# Substitutions in a minibinder against a RimJ/RimL acetyltransferase

The target, a RimJ/RimL family protein N-acetyltransferase from Bacteroidota: MPFPLPRLEIKSLSQKDFPYFVELVTAPEIVNPVPHEPWSKEKIDENFKEFSKYQEYSEAKSRAVWGIFEQGKKELIGLCALLRNDEDQPEIGYRFRKKYWGKGYATELTQGMIHYCFKNLGLELVTADVNIENIGSVKVLEKCFTPVREFYNERDKSTDRRYQLLKEDYNTLCQNKGNIH

The starting minibinder, 74 residues long: SVVLDIVSRGRTFRFRAARATSLGDGRYLRVVAEDHSPEAIALLEEASRRGILDRSEDTPEIEALRALARFARQ

Backbone model:
Amino acid sequence: MPFPLPRLEIKSLSQKDFPYFVELVTAPEIVNPVPHEPWSKEKIDENFKEFSKYQEYSEAKSRAVWGIFEQGKKELIGLCALLRNDEDQPEIGYRFRKKYWGKGYATELTQGMIHYCFKNLGLELVTADVNIENIGSVKVLEKCFTPVREFYNERDKSTDRRYQLLKEDYNTLCQNKGNIH
Amino acid sequence: SVVLDIVSRGRTFRFRAARATSLGDGRYLRVVAEDHSPEAIALLEEASRRGILDRSEDTPEIEALRALARFARQ
Repeated sequence: MPFPLPRLEIKSLSQKDFPYFVELVTAPEIVNPVPHEPWSKEKIDENFKEFSKYQEYSEAKSRAVWGIFEQGKKELIGLCALLRNDEDQPEIGYRFRKKYWGKGYATELTQGMIHYCFKNLGLELVTADVNIENIGSVKVLEKCFTPVREFYNERDKSTDRRYQLLKEDYNTLCQNKGNIH
Repeated sequence: SVVLDIVSRGRTFRFRAARATSLGDGRYLRVVAEDHSPEAIALLEEASRRGILDRSEDTPEIEALRALARFARQ
């Protein structure tokens, strides 16, 4: 399991998670804007099977996806991911079921993922792309990340902003700020 | 990744194409407008709607941008 968190637990999906996984990849409020090409039943099944296996991220494996849970609880509440962006850089992503928004979980998860990337994986930088209209995620990222560019993503039909955090900045700035509420 | 400057209606716009990963796809062709002006967005959206960016070649990044450049000249 990649890393401990105060209120959250991160682990591979299991069979019981399927209904909540379907919500996370199809619900309009979560996948807004609605994707140009919604997932087919086959794509949902294939990805669920893949994310139920052991997940790891490395130079050879450019995608890892984990389930997010509340500590001590069995209900899937979100997904988090390590990906590879269009500049061949590590990228973090997350989403939560709407029921769990407004609890500070995105901030807690982001801090944990940053720590995992720099301390466990030894990465030199981390990026995140966010739709500029997603004010909540913008606020979470701006706590430690710096905006580096904006672009239009044809597939997602969105204007995105790329945020970046360098390892050296994390070691000197974000760890000191990680205790700020 | 491949970056190309494309002229459309007397203006130059910058696009990038590369393979990337997403939650649902372990590898896919991503096309972005670096200049995300309304004109660049409209060009990309129309090209997407017409299937111009759908490439299956060995180097789809380059071919997608070349196709976009040809479309922009129409």

The binder loop spanning T21 to D25 reached a partly hydrophobic patch formed by target W39, V65, L79, L83 and R95. The binder's second and third strands lay against the acidic target loop at D86 and E87, while its third strand and first helix met the target stretch from R149 to R155.

All structures and outcomes here came from structure prediction, and no binding was measured. Each step modified the current lead, the best design up to that point, and was compared with it.

## Step 1: E34W

Replacing binder E34 with tryptophan was predicted to weaken binding greatly. The loop glutamate had formed a salt bridge with target R149, and the variant could not be docked reliably. Exchanging a charge for a bulky ring may have been costly here. The starting design remained the lead.

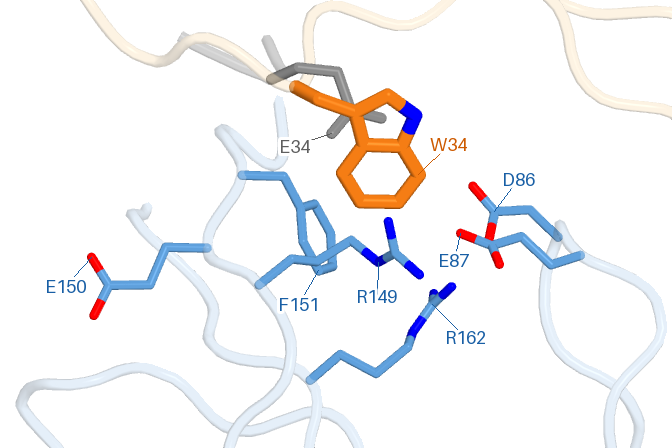
E34W near target R149, E150 and F151, with the old side chain gray, the new one orange and target residues blue. In every panel, a dashed line is a polar contact in that particular model; only those that persist from model to model count as bonds in the text.

## Step 2: L23V, E34W and L44I

This combination ranked far lower and was dropped. Binder L23 had nestled against target W39, V65, L79 and R95, while L44, on the first helix, touched target E154. No dependable complex emerged. Since E34W had already done comparable damage alone, the result said little about the other two substitutions.

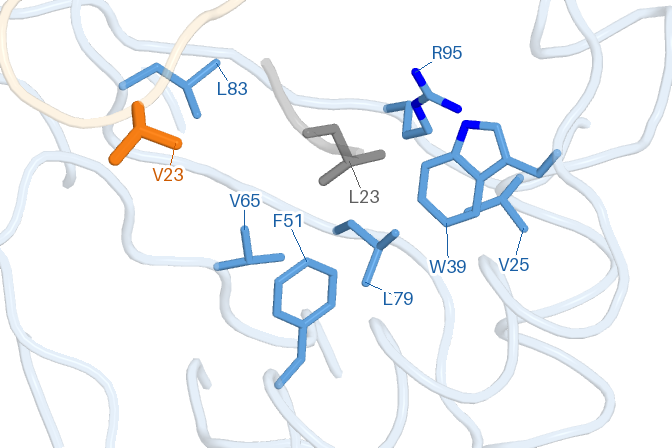
L23V laid onto the earlier pose, among target W39, V65, L79 and R95.

## Step 3: R16N, L23I and S48N

The calculation strongly disfavored this trio, leaving its placement uncertain. In the lead, binder R16 paired with target E87, L23 occupied the hydrophobic patch, and S48 hydrogen-bonded to target E154. Losing the charge, moving leucine's branch point or enlarging the serine could each have mattered. None was kept.

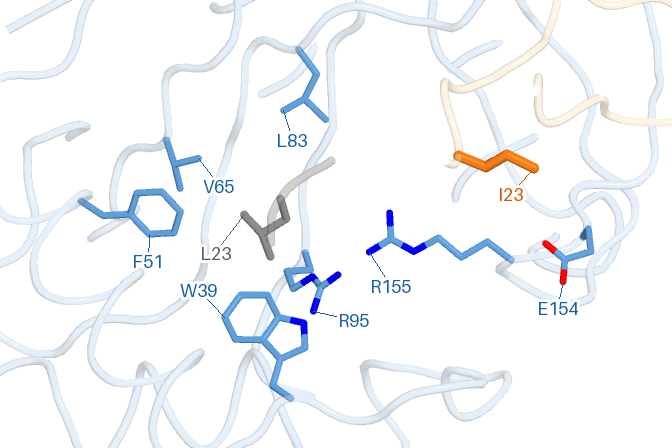
L23I laid onto the earlier pose, near target W39, V65 and R95.

## Step 4: L44E

L44E scored far below the lead and was discarded. The helix leucine had rested against target E154, so a glutamate would bring two negative charges together. Repulsion was a plausible cause, though the model offered no trustworthy pose in which to check it.

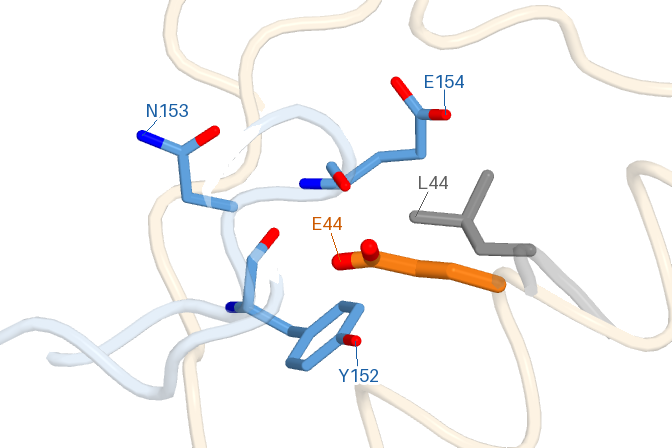
L44E laid onto the earlier pose, beside target Y152, N153 and E154.

## Step 5: R19K, D25E and E34Y

Together these were predicted to weaken binding sharply, and the lead stayed unchanged. Binder R19 had only grazed target N85 and D86, but D25 formed salt bridges with target K43 and R155, and E34 with R149. The variant's position was unresolved. An aromatic residue at 34 again accompanied a large drop, although the longer acid at 25 could also have contributed.

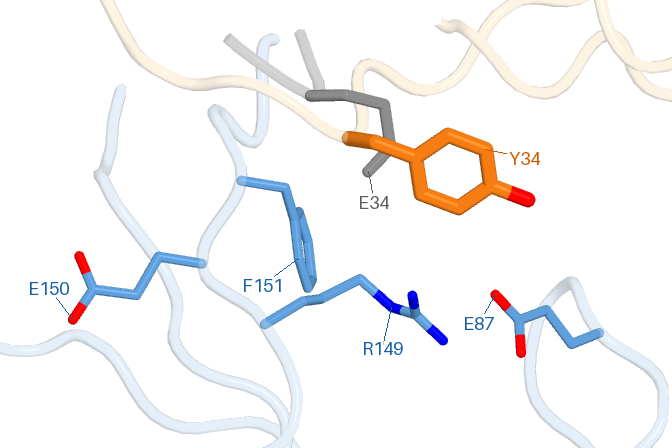
E34Y near target E87, R149, E150 and F151.

## Step 6: V32I

V32I ranked higher and became the current lead. On the binder's third strand, valine had touched target F151, whereas isoleucine leaned against D86. Binder R16 exchanged its packing against target D86 and E87 for a salt bridge with D86 and a hydrogen bond to its backbone, while binder S22 lost its hydrogen bond to target R155. The extra carbon may have helped seat these strands against the acidic loop.

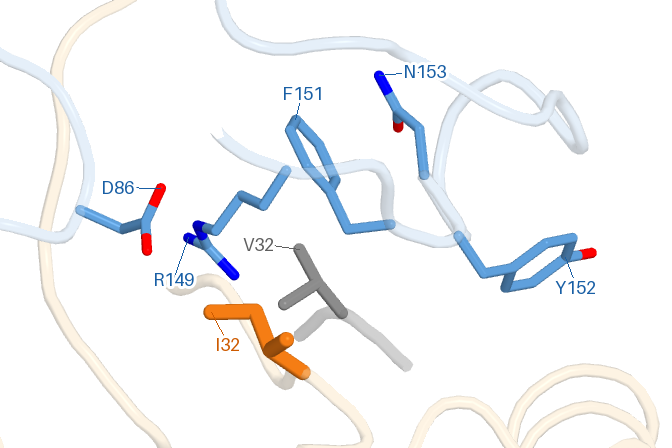
V32I with target D86, F151 and Y152.

## Step 7: A20V

The calculation disfavored A20V, so alanine stayed. Both side chains, on the second strand, touched target N85 and D86. Some packing was gained elsewhere, but binder R16 lost its salt bridge with target E87 and its hydrogen bond to the D86 backbone, and binder R30 left target F151. Valine seemed to disturb its neighbours without finding new partners itself.

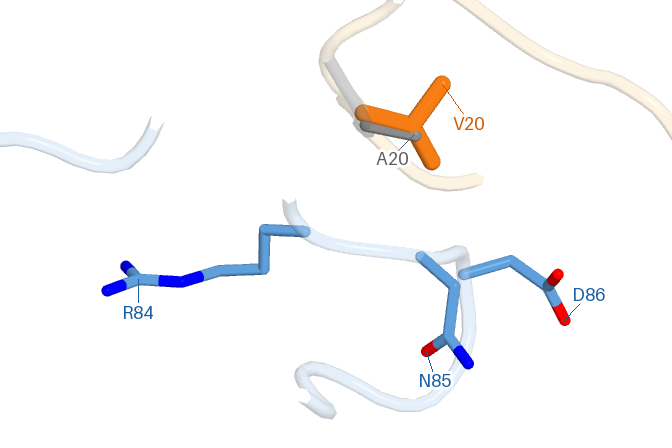
A20V beside target R84, N85 and D86.

## Step 8: E45F

Phenylalanine at binder position 45 scored far below the lead and was not retained. The helix glutamate now made only glancing contact with target Y152. A ring might have been expected to stack on that tyrosine, but no reliable complex was predicted, and the old contact did not explain the loss.

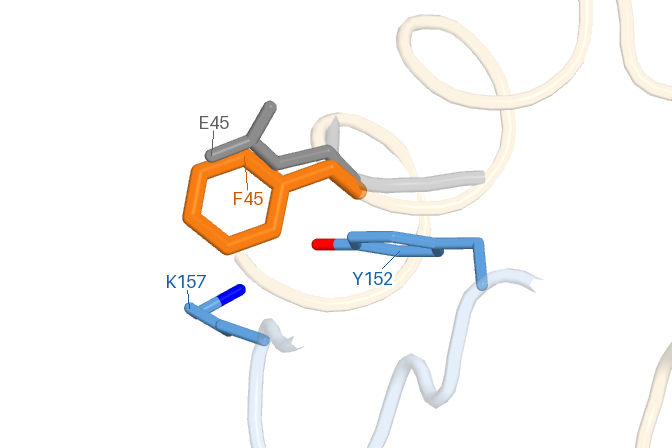
E45F laid onto the earlier pose, near target Y152 and K157.

## Step 9: D54V

D54V ranked much lower and was set aside. This binder loop aspartate had no persistent contact with the target, yet the variant could not be placed with confidence. The contacts offered no explanation, though an effect on the loop's own shape was possible.

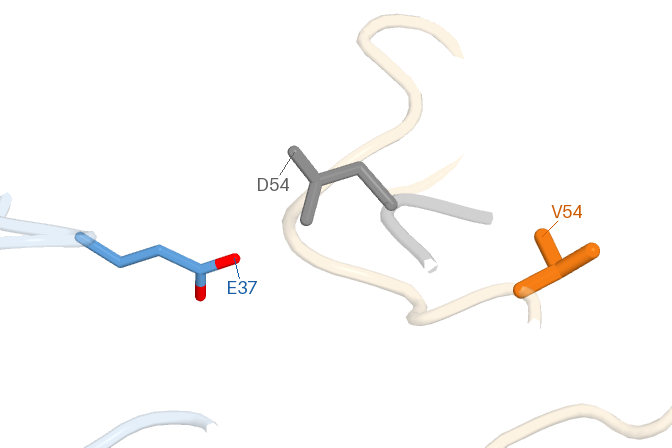
D54V laid onto the earlier pose, with target E37.

## Step 10: E45R

E45R was predicted to strengthen binding and joined V32I in the lead. Where glutamate had only brushed target Y152, arginine lay against it. Arginine's long, flexible chain can cover an aromatic ring while keeping its charged tip near water, which may explain why it suited this position better than either the shorter glutamate or the rigid phenylalanine.

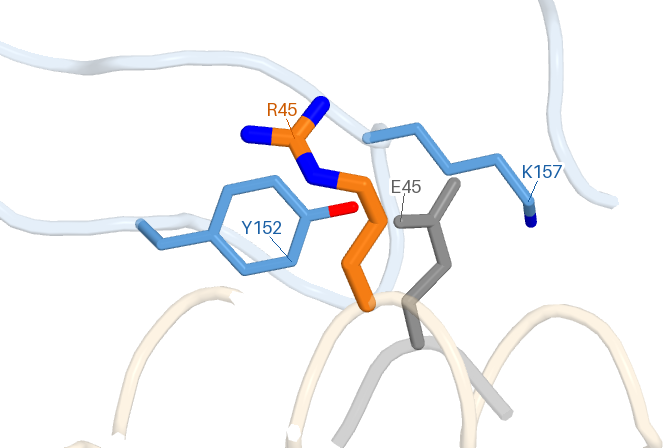
E45R with target Y152 and K157.

## Step 11: A20Q

Glutamine at binder position 20 was heavily disfavored and was dropped. Alanine had sat against target N85, and the variant had no well-defined binding mode. Taken with step 7, this suggested limited room beside that target residue.

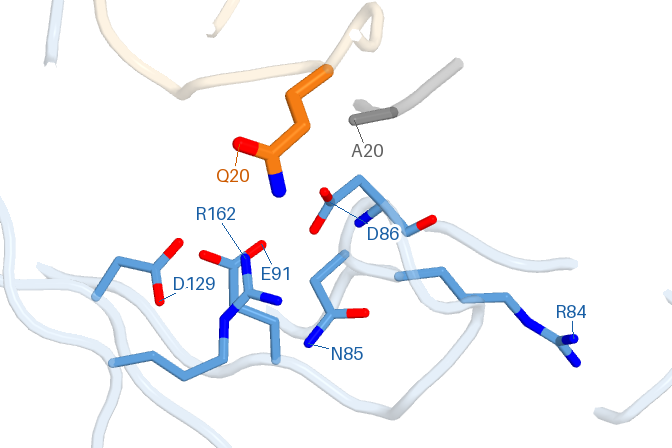
A20Q near target R84, N85, D86 and E91.

## Step 12: A20V

Tried on the lead that now carried E45R, A20V ranked far lower. Alanine's contact with target N85 gave way to an uncertain pose, and the lead was unchanged. The direction matched step 7, but the larger penalty showed that a substitution's computed effect can vary with its background.

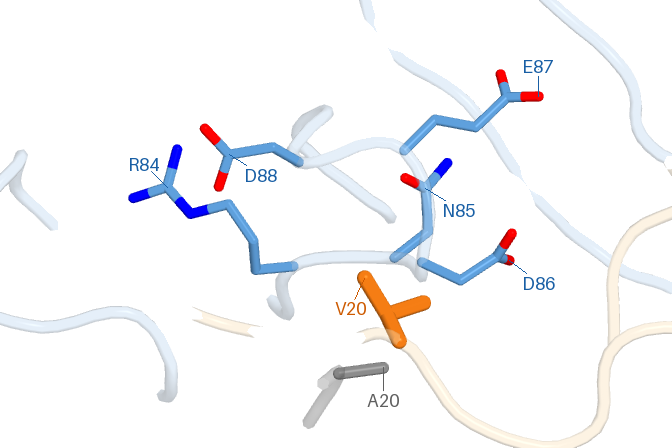
A20V laid onto the earlier pose, beside target N85, D86 and E87.

## Step 13: G26P, Y28H and I32R

This set scored far below the lead and was abandoned. Binder G26 had skimmed target S62 and R63, Y28 lay against target R155, and I32 against D86. Proline restricts a loop, histidine offers a smaller ring, and arginine adds length and charge. Without a credible complex or separate variants, their effects could not be untangled.

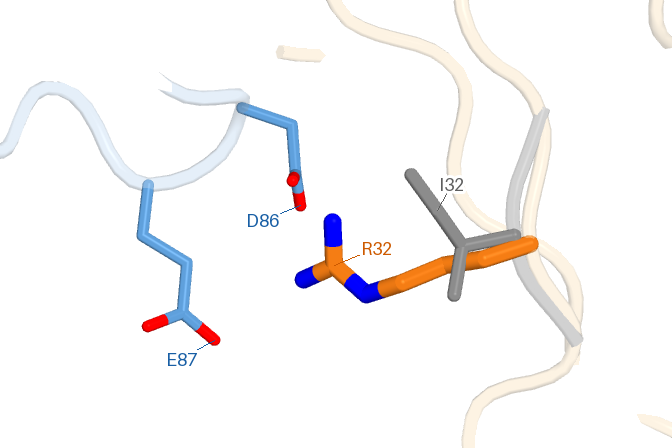
I32R laid onto the earlier pose, near target D86 and E87.

## Step 14: A20V, L23F and I62E

These three ranked about level with the lead, which was retained. Binder F23 gave up leucine's contact with target W39 but kept V65, L79, R95 and the backbone hydrogen bond to R63, and also reached C80, A81, G93 and Y94. Binder V20 touched target N85 and D86, while position 62, on the binder's second helix, stayed off the interface. The ring's wider coverage may have offset the cost of A20V, though I62E clouded that reading.

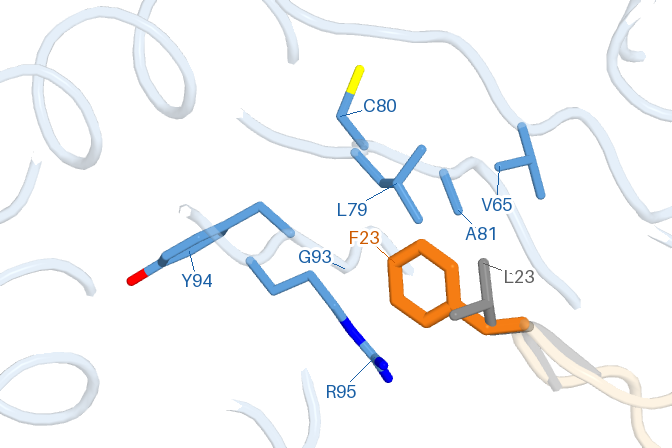
L23F among target V65, L79, C80, A81, G93, Y94 and R95.

## Step 15: R9N, L23F and R49D

The calculation favored this combination, and all three entered the lead. Binder F23 made the same broad contacts as in step 14, this time with alanine at position 20. On the first helix, R49 had lacked a steady partner, whereas D49 formed a salt bridge with target K157. Binder L44 also gained contact with target E154. Loop position 9 had no lasting target contact before or after. Fuller packing and the new charge pair were both plausible contributors, but neither was tested alone.

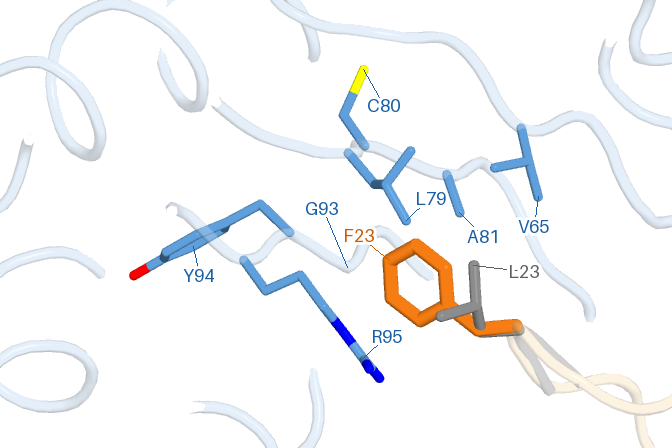
L23F against target V65, L79, C80, A81, G93, Y94 and R95.

## Step 16: Y28L

Y28L was predicted to weaken binding, so tyrosine stayed. Leucine still touched target R155, and binder L29 gained a backbone hydrogen bond to it. However, binder D25 lost its salt bridge with R155, and binder R30 and L44 lost their contacts with target F151 and E154, respectively. Tyrosine's broad face may have held R155 where D25 could reach it.

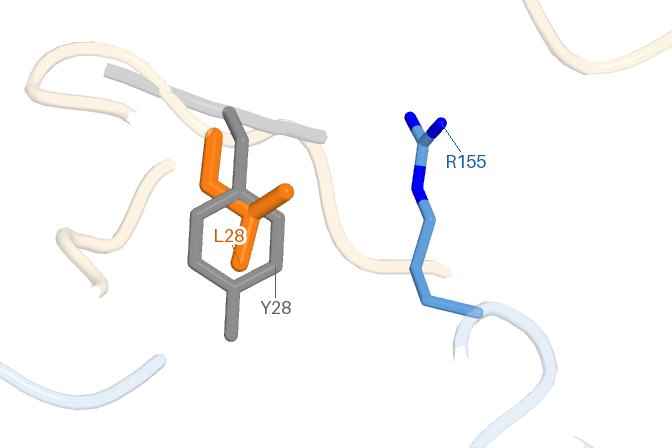
Y28L beside target R155.

## Step 17: R16Y

Tyrosine at binder position 16 ranked far lower and was not adopted. Arginine had formed salt bridges with target D86 and E87 and a hydrogen bond to the D86 backbone. Tyrosine hydrogen-bonded to target R149 instead, and binder I32 and L44 lost contact with target D86 and E154. Pairing with the acidic loop apparently mattered more than relieving the like-charge approach between R16 and R149.

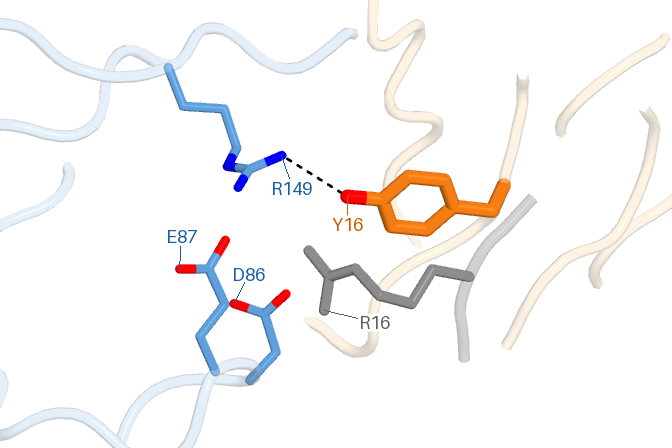
R16Y among target D86, E87 and R149.

## Step 18: T21D

T21D scored far below the lead and was discarded. The loop threonine had hydrogen-bonded to the backbones of target S62 and R84 and fitted against S62, R63 and L83. Aspartate kept only faint contact with R63 and L83. The main-chain hydrogen bond to R84 disappeared too, as did binder I32's contact with target D86. Threonine's hydroxyl and methyl groups probably suited this mixed site in a way a carboxylate could not.

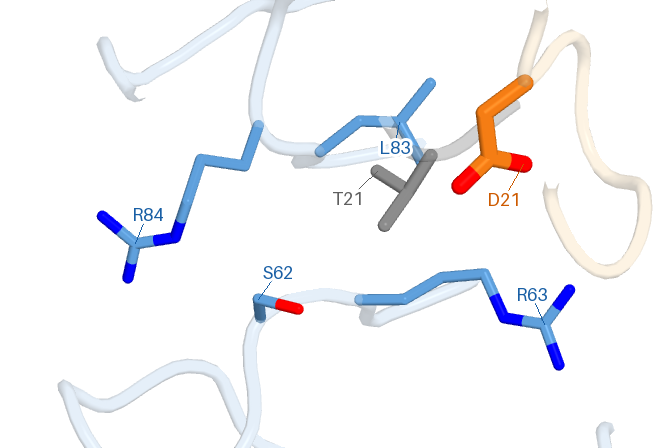
T21D with target S62, R63, L83 and R84.

## The final design

The best design was the lead from step 15, carrying R9N, L23F, V32I, E45R and R49D. It ranked far above the start, with a confidently predicted interface.

Its sequence: SVVLDIVSNGRTFRFRAARATSFGDGRYLRVIAEDHSPEAIALLREASDRGILDRSEDTPEIEALRALARFARQ

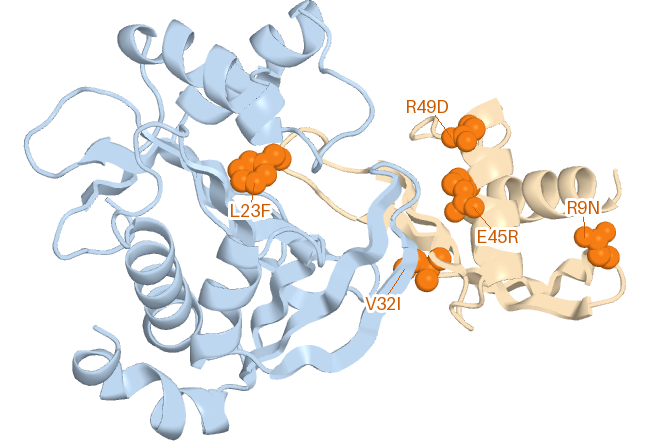
The final complex, with the target pale blue, the binder pale orange and side chains that differ from the start as orange spheres.

## What this target wants from a binder

In the binder's 21 to 25 loop, the predictions favored threonine over aspartate at 21, for hydrogen bonding to the target backbone. The best design also had phenylalanine at 23, spread across target V65, L79 and their neighbours, although that substitution was never isolated. D25 paired with target K43 and R155, and tyrosine was preferred to leucine at 28, against R155.

Facing the target's acidic loop, the calculations favored arginine at binder 16, a small alanine at 20 and isoleucine at 32. Binder R30, never varied, paired with target D86 and D129. On the first helix, they favored leucine over glutamate at 44, beside target E154, and arginine at 45, against Y152. Aspartate at 49 complemented target K157, with its individual benefit unproven.

The predictions argued against larger side chains at binder 20, tyrosine at 16, aromatic rings at 34 or 45, and acids at 21 or 44. Valine at 54 was also strongly disfavored, so even a position without steady target contact could not be assumed free to change.